The binder covers a mostly helical surface of a HAD hydrolase-like protein from Ignavibacteriota, where charged side chains mingle with nonpolar and aromatic ones. The binder is an antibody Fv, with its heavy and light chains each numbered sequentially. All structures and outcomes here come from computed models of the complex, not from measurements.

Target (possibly one domain of the protein): MKEIKVIVFDLGNVLIPFDFEKIKTALNKIDMGMGDHYAQIFEKNKEYFKNFEKGKIIESDFISQNLKWLDNKFDGEKFCEIFSDMFELNEKTISLLPRLKKYYRLILLSNTNSIHKKFGWEKYEFLCYFEKLILSHEVGALKPEKEIYNAVMDFTRESATSHLFIDDIYDYAAAAKKLGWDAIHFKNYEMLVDELKDRNIFVNI

Starting design: VH: EVQLLESGGGLVQPGGSLRLSCAASGFTFSGFILNWVRQAPGKGLEWVSSIDDLTGDIYYADSVKGRFTISRDNSKNTLYLQMNSLRAEDTAVYYCAGVNLVYRIHVWGQGTTVTVSS VL: DIQMTQSPSSLSASVGDRVTITCRSSQRVSTNLNWYQQKPGKAPKLLIFVASNLKSGVPSRFRGSGSETDFTLTISGLQPEDSATYYCQQDFSAPITFGGGTKVEIK

Predicted structure:
């Protein structure tokens, strides 16, 4: 009954797969065991990293703290480069964006941070297909918190039932459904095309 | 450096046939929308045909449907336009053009001239 | 078919001038509108894609704007090398169509 007008995409692992092992490898090349040490720091300090994704930690303080954890072996710019060098392109799924943009408003909804944006992914050409980027560090909330989905609807001014959310994390897709959105738990390009076809959303040029 | 190079143009009589080729260098056609665009002497640009690598869909301008066939050979990294039943109004410079919308790559060849004259 | 109407068909302007070229589509094309520059004997060169996005390497004096049916290419501070014919082109639906072109000449 309700017609989809807005398609909302997750960034990580939907459009740009990421791999923490790239960070570990780069750090291990600088100092033996440093990458494994950083992985332990990340595991022990998950709430700190989540607060950075919420924009609750000043970028310079985040850099300084991480440099301290890494024994001040290199400067902040080098840290930002290493910390952000973990993304690849899901080229097939990205190719859907210009085709969908013909008929749908496209919104990006991402749990991310200011360093990953600046040094990692804001350079990507495909971002031009999005009308708006809704980012956790700018909103002050993360998926699956209601506030970040509400930020999307505040921008679009469309009813909840007009939104289709695509995210690789089941709980994030489920949270959108609780708000009245449609949602697809993304697994791969081929599955996404099938799910879109079932909704009469076609990807022809 | 990415490049496209057209070949196969020439002089042909009405009703004749030609096959144009477009060779890519510095990239492969994967993920590209591939196009033929022509320009008659002193005239504007006219789209002729497209092939979408992602979907496999092929499109033709009405003026060439049934007479022209677009194809490609990915092993040779080459796009083709088979032109049959040529008419005087098919006289033009034929460009091949490729678009990769992921990387925002837009590449055009320098063109090959087709003249259809009795 | 979506017809693309460019205006004016030609213009003459001085170095440093602001030049405006308009393109109107007969049907909605969202932001699926590109601008090309073509010099005599050369292949077209993309300037603007998705209505307003400047292609890498194109001077910032070029600006695209508009959506749906009405689009504008603006050249702020015209330079001698901008003498060319400019085409708009929709890629919203097949058949892909170009505007008739606008010839820009330097006085």
């Amino acid at each position: 009954m309700k017609e989809i007008k807005v398609i909302v995409f997750d960034l990580g692992n939907v459009l740009i797969p990421f791999d923490f092992e790239k960070i570990k490898t780069a750090l291990n090349k600088i100092d033996m065991g440093m990458g494994d040490h950083y992985a332990q720091i990340f595991e022990k300090n998950k709430e700190y990293f989540k607060n950075f994704e919420k924009g609750k930690i000043i970028e310079s303080d985040f850099i300084s703290q991480n440099l301290k954890w890494l024994d001040n072996k290199f400067d902040g710019e080098k840290f930002c480069e290493i910390f952000s060098d973990m993304f690849e392109l899901n080229e097939k799924t990205i190719s859907l964006l210009p085709r969908l943009k013909k008929y749908y408003r496209l919104i990006l909804l991402s749990n991310t941070n200011s360093i990953h944006k600046k040094f990692g992914w804001e350079k990507y050409e495909f971002l031009c297909y999005f009308e708006k980027l809704i980012l956790s560090h700018e909103v002050g909330a993360l998926k699956p918190e209601k506030e970040i989905y509400n930020a999307v609807m505040d921008f679009t001014r469309e009813s909840a039932t007009s939104h289709l959310f695509i995210d690789d994390i089941y709980d994030y897709a489920a949270a959108a459904k609780k708000l009245g959105w449609d949602a697809i738990h993304f697994k791969n390009y081929e599955m996404l095309v099938d799910e879109l076809k079932d909704r009469n959303i076609f990807v022809n040029i | 450096e990415v490049q496209l190079l057209e070949s196969g143009g020439g002089l042909v009589q009405p009703g004749g046939s030609l096959r144009l080729s477009c060779a890519a260098s510095g990239f492969t056609f994967s993920g590209f929308i591939l196009n033929w665009v022509r320009q008659a002497p002193g005239k504007g640009l006219e789209w002729v045909s497209s092939i979408d690598d992602l979907t496999g869909d092929i499109y033709y301008a009405d003026s060439v449907k049934g007479r022209f066939t677009i194809s490609r050979d990915n092993s040779k990294n080459t796009l083709y336009l088979q032109m049959n039943s040529l008419r005087a109004e098919d006289t033009a410079v034929y460009y091949c053009a490729g678009v990769n919308l992921v990387y925002r790559i837009h590449v055009w060849g320098q063109g090959t001239t087709v003249t259809v004259s009795s | 078919d979506i017809q693309m109407t460019q205006s004016p068909s030609s213009l003459s302007a001085s170095v440093g001038d602001r030049v405006t070229i308009t393109c109107r589509s007969s049907q909605r094309v969202s932001t699926n509108l590109n601008w090309y520059q073509q010099k005599p004997g050369k292949a077209p060169k993309l300037l603007i894609f998705v209505a307003s996005n400047l292609k890498s390497g194109v001077p910032s004096r070029f600006r695209g704007s508009g959506s749906e049916t009405d689009f504008t290419l603006t050249i702020s501070g015209l330079q001698p090398e901008d003498s060319a014919t400019y085409y708009c082109q929709q890629d919203f639906s097949a058949p892909i169509t170009f505007g008739g072109g606008t010839k820009v000449e330097i006085k």

## Variant 1

Light Thr31, in CDR-L1, hydrogen-bonds to target Lys101. What does Thr31→Lys do?

Result: The variant comes out behind in the prediction. Lys31 finds no lasting partner, perhaps because the target lysine repels it. The starting design stays.

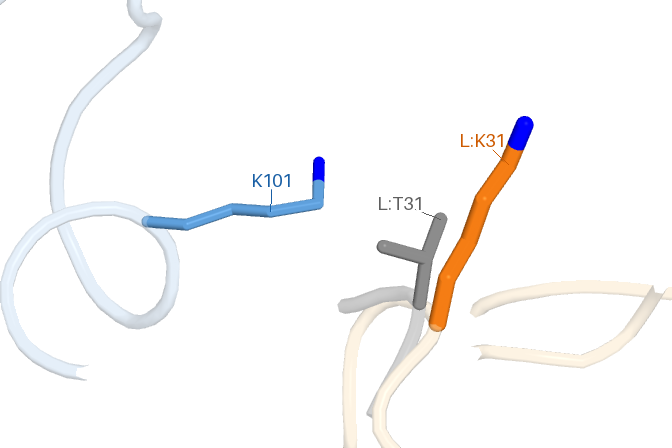
Light Thr31→Lys near target Lys101, with the old side chain gray, the new one orange and target residues blue. These views use one predicted model apiece and draw its polar contacts as dashes; only those that persist from model to model count as bonds in the text.

## Variant 2

Heavy Ile33 (CDR-H1) rests against target Ile205, and heavy Asp57 (CDR-H2) hydrogen-bonds to target Asn204. How do Ile33→Leu and Asp57→Glu fare together?

Result: The pair is far less likely to bind, by the model, and is dropped. The binder cannot be placed reliably, so contacts offer no explanation and neither swap can be singled out.

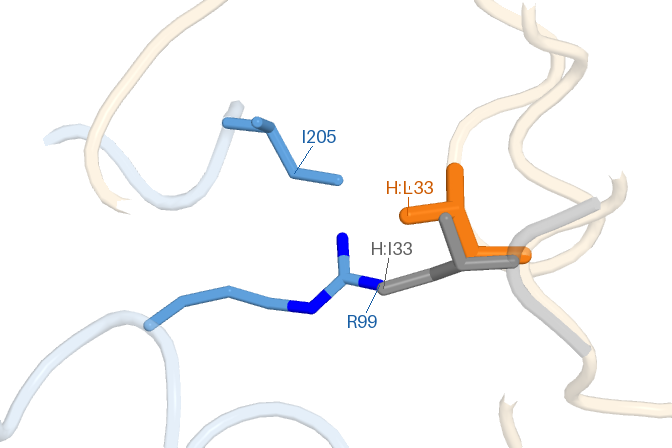
Heavy Ile33→Leu with target Arg99 and Ile205.

## Variant 3

Heavy Arg104, in CDR-H3, lies against target Glu125, Cys128 and Tyr129 and hydrogen-bonds to that tyrosine. What follows from Arg104→Leu?

Result: The modelled interface improves greatly, making this the best design so far. Leu104 keeps only the packing against Glu125, so the contacts do not explain the gain. A compact nonpolar side chain may be easier to bury here than a flexible, charged one.

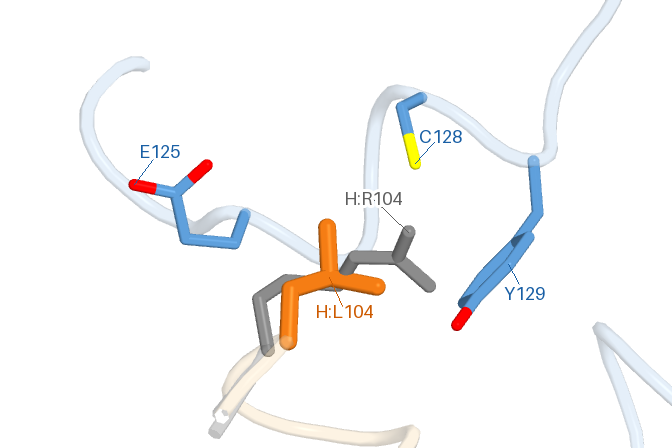
Heavy Arg104→Leu with target Glu125, Cys128 and Tyr129.

## Variant 4

Light Phe92, in CDR-L3, nestles against target Lys102 and Tyr103 and forms a backbone hydrogen bond to the lysine. What is the effect of Phe92→Trp?

Result: The swap is predicted to be deleterious, so Phe92 stays. Tryptophan keeps both interactions with Lys102 but loses Tyr103, suggesting that the larger ring fits less well.

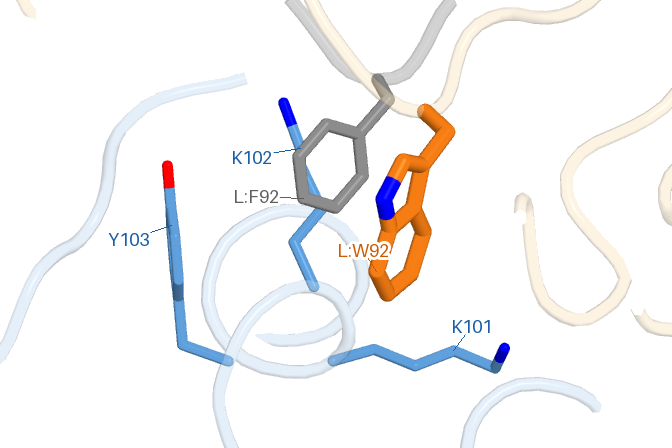
Light Phe92→Trp with target Lys101, Lys102 and Tyr103.

## Variant 5

Neither heavy Asn100 (CDR-H3) nor light Ser93 (CDR-L3) has a consistent target contact. What happens with heavy Asn100→His plus light Ser93→Asp?

Result: The pair comes out ahead in the prediction, and both swaps join the best design so far. His100 only grazes target Glu91, and Asp93 has no regular partner. Heavy Ile33 and Leu54 lose their packing against target Ile205 and Arg99, respectively. These contacts neither explain the gain nor show which swap supplies it.

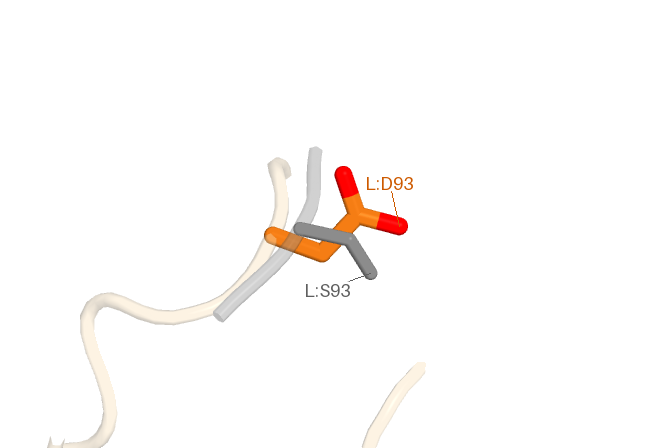
Light Ser93→Asp, with no target residue close enough to be drawn.

## Variant 6

Light Asp91, in CDR-L3, just brushes target Lys102. How does Asp91→Tyr compare?

Result: The modelled interface deteriorates, and Asp91 stays. Tyr91 makes no lasting contact, although light Asp93 gains a salt bridge to Lys102 and heavy Ile33 regains target Ile205. Losing a negative charge near the lysine, or adding bulk, may outweigh these gains.

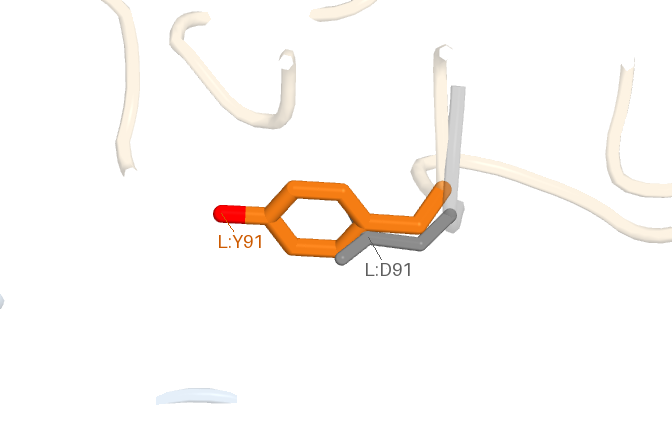
Light Asp91→Tyr, with no target residue near enough to be drawn.

## Variant 7

Heavy Leu54 (CDR-H2) skims target Ser95. Heavy Leu101 (CDR-H3) sits against target Pro98, and its backbone hydrogen-bonds to target Tyr129. What do Leu54→His and Leu101→Phe do together?

Result: The variant falls far behind in the prediction and is set aside. Phe101 keeps both interactions, while His54 only brushes target Ser95, Arg99 and Tyr189. Either ring might fit awkwardly, but the contacts reveal no clear cause.

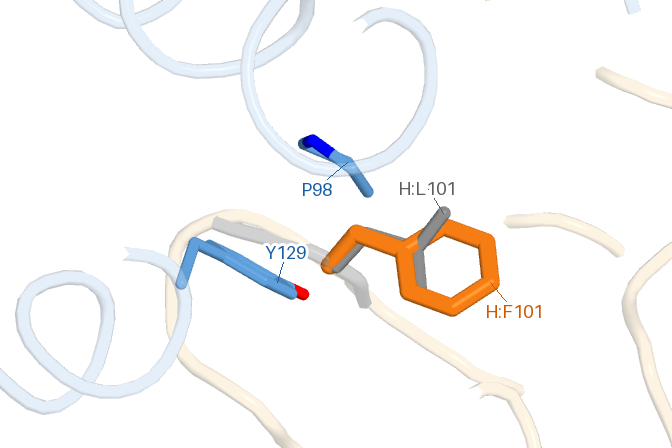
Heavy Leu101→Phe with target Pro98 and Tyr129.

## Variant 8

Light Phe92 still touches target Lys102 and Tyr103. What comes of adding a hydroxyl through Phe92→Tyr?

Result: By the model, this variant is less likely to bind, so Phe92 remains. Light Phe49 gains contact with target Cys128, but Tyr92, like tryptophan, holds Lys102 and loses Tyr103. The site seems to suit an unadorned phenyl ring.

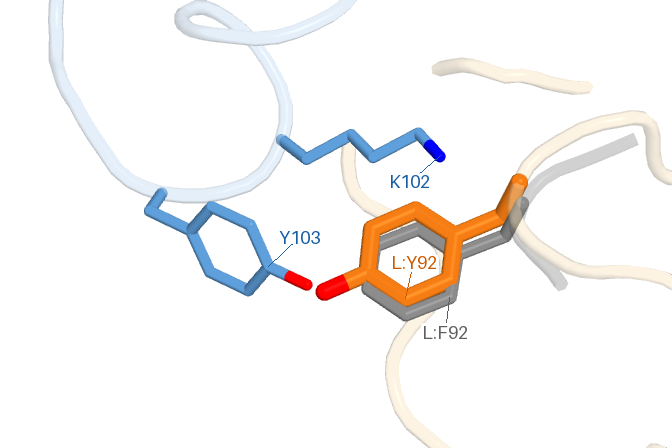
Light Phe92→Tyr with target Lys102 and Tyr103.

## Variant 9

Light Asn32, in CDR-L1, makes only glancing contact with target Lys102. What does Asn32→Asp change?

Result: The swap is predicted to be beneficial and enters the best design so far. Asp32 forms salt bridges to target Lys101 and Lys102, and light Asp91 gains a backbone hydrogen bond to Lys102. The likely reason is complementary charge, added with almost no change in size.

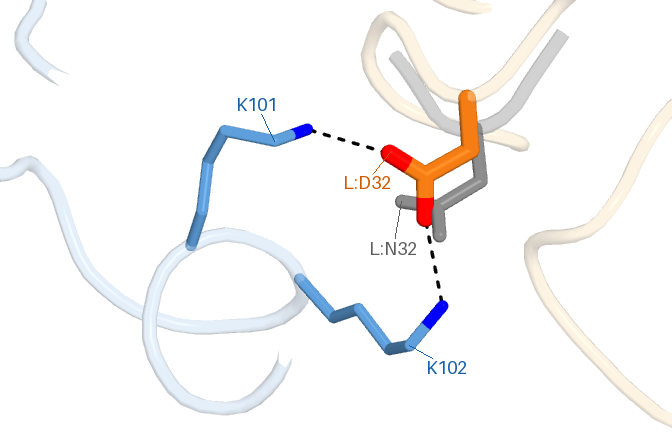
Light Asn32→Asp with target Lys101 and Lys102.

## Variant 10

Heavy Tyr103 (CDR-H3) lies against target Leu89 and Glu91 and hydrogen-bonds to the glutamate. Light Asp91 has its backbone bond to target Lys102. How do heavy Tyr103→Phe and light Asp91→Asn fare?

Result: The modelled interface deteriorates sharply, and neither swap is kept. Phe103 retains the packing but loses the hydrogen bond. Asn91 keeps its backbone bond, and heavy Tyr59 gains contact with target Ile205. The missing hydroxyl, the missing charge or both could be responsible.

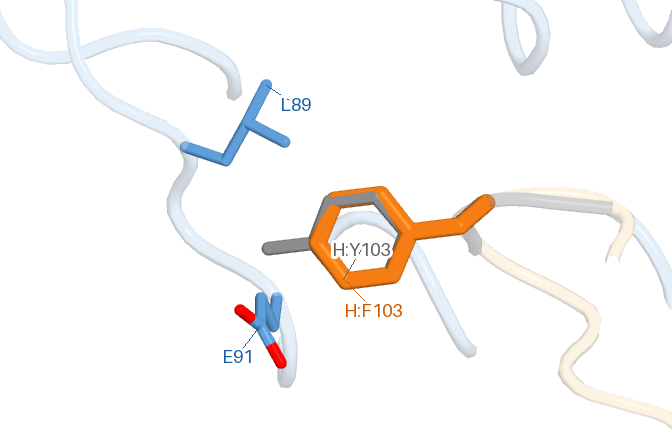
Heavy Tyr103→Phe with target Leu89 and Glu91.

## Variant 11

Heavy Leu101 contacts target Pro98 and Tyr129, while light Asp32 bridges target Lys101 and Lys102. What follows from heavy Leu101→Ile with light Asp32→Glu?

Result: The pair is predicted to be strongly deleterious and is discarded. Ile101 touches target Ser95 and Pro98 but loses the backbone bond to Tyr129. Glu32 merely grazes the lysines, and light Asp91 loses its bond to Lys102. Altered branching and extra length may each disturb the fit, though their effects cannot be separated.

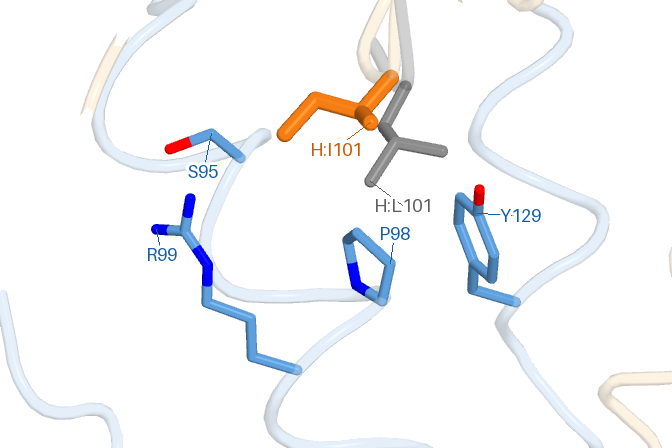
Heavy Leu101→Ile with target Ser95, Pro98, Arg99 and Tyr129.

## Variant 12

Light Asp91 and Phe92 both form backbone hydrogen bonds to target Lys102, and the phenyl ring rests on Lys102 and target Tyr103. What do Asp91→Gln and Phe92→Thr do?

Result: The model rates this variant much less likely to bind, so both are dropped. Gln91 only skims Lys102, Thr92 keeps just the backbone bond, and light Asp32 loses both salt bridges. A new hydrogen bond from light Asp93 to Tyr103, and heavy Ile33 and Tyr59 settling against target Ile205, apparently cannot compensate.

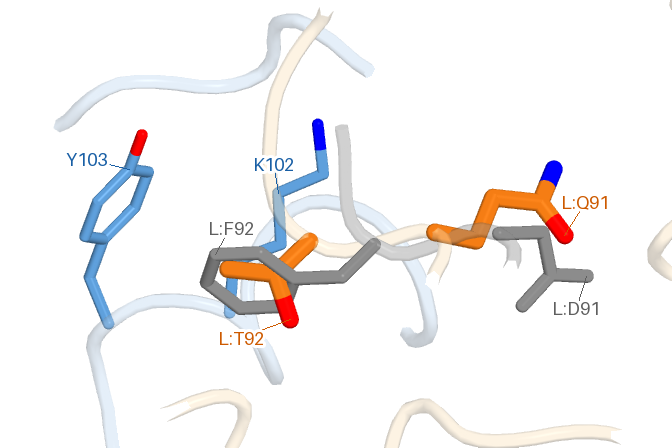
Light Phe92→Thr and Asp91→Gln with target Lys102 and Tyr103.

## Variant 13

Heavy Thr55, in CDR-H2, brushes target Arg99 and Asn204. How does Thr55→Asn compare?

Result: The swap is predicted to be roughly neutral, and Thr55 stays. Asn55 grazes target Asn204 and Ile205, so one marginal set of contacts probably just replaces another.

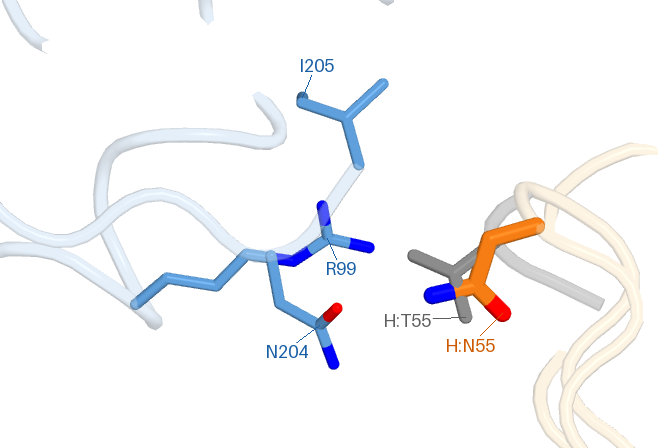
Heavy Thr55→Asn with target Arg99, Asn204 and Ile205.

## Variant 14

Light Arg28 (CDR-L1) hydrogen-bonds to the backbone of target Lys102, while light Phe92 contacts that lysine and target Tyr103. What happens with Arg28→Phe and Phe92→Val?

Result: The pair comes out far behind in the prediction and is not kept. Phe28 has no lasting contact, Val92 hardly reaches Lys102, and light Asp32 loses its salt bridge to that lysine, although light Asp93 gains a hydrogen bond to Tyr103. The loosened hold on Lys102 is a plausible cause, but neither swap is isolated.

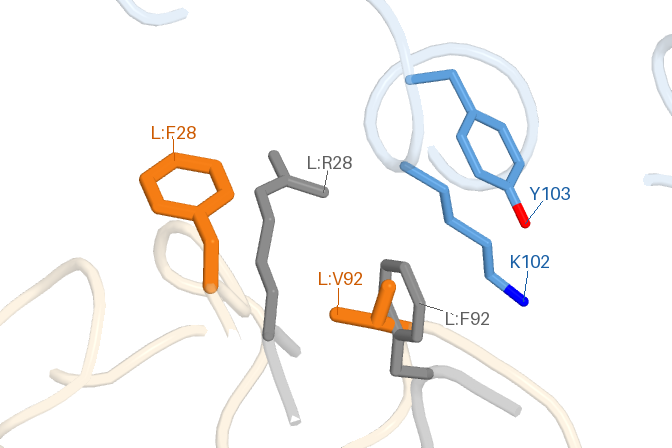
Light Phe92→Val and Arg28→Phe with target Lys102 and Tyr103.

## What this target wants

The best design overall is variant 9, carrying heavy Asn100→His and Arg104→Leu with light Asn32→Asp and Ser93→Asp. Its interface is modelled with confidence, and it is predicted to be far more likely to bind than the starting design.

Final design: VH: EVQLLESGGGLVQPGGSLRLSCAASGFTFSGFILNWVRQAPGKGLEWVSSIDDLTGDIYYADSVKGRFTISRDNSKNTLYLQMNSLRAEDTAVYYCAGVHLVYLIHVWGQGTTVTVSS VL: DIQMTQSPSSLSASVGDRVTITCRSSQRVSTDLNWYQQKPGKAPKLLIFVASNLKSGVPSRFRGSGSETDFTLTISGLQPEDSATYYCQQDFDAPITFGGGTKVEIK

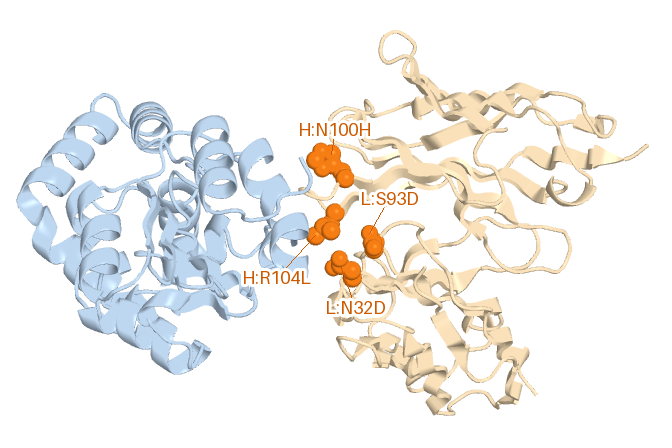
The whole final complex, with the target pale blue, the binder pale orange and side chains that differ from the start as orange spheres.

On the heavy chain, the predictions favor leucine over arginine at 104, where it lies against target Glu125, Cys128 and Tyr129 in the final model. That model also places Leu101 on target Pro98 with a backbone bond to Tyr129, and Tyr103 on target Leu89 and Glu91 with a hydrogen bond to the latter. Both look worth keeping, though they were changed only in pairs. Heavy Val102 covers target Glu91, Ile94 and Ser95, and heavy Asp52 pairs with target Arg99, but neither was varied.

On the light chain, the predictions favor short acidic and hydrogen-bonding side chains around target Lys101 and Lys102: Asp32, Asp91 and Thr31, supported by Arg28 reaching the Lys102 backbone. Position 92 does best with phenylalanine, the only residue tried there that packs against both Lys102 and target Tyr103.

The predictions argue against lysine at light 31, tyrosine at light 91, larger rings at light 92, and combinations that break the Asp32 salt bridges. Extra contacts with target Ile205 do not appear to make up for losses around the two lysines.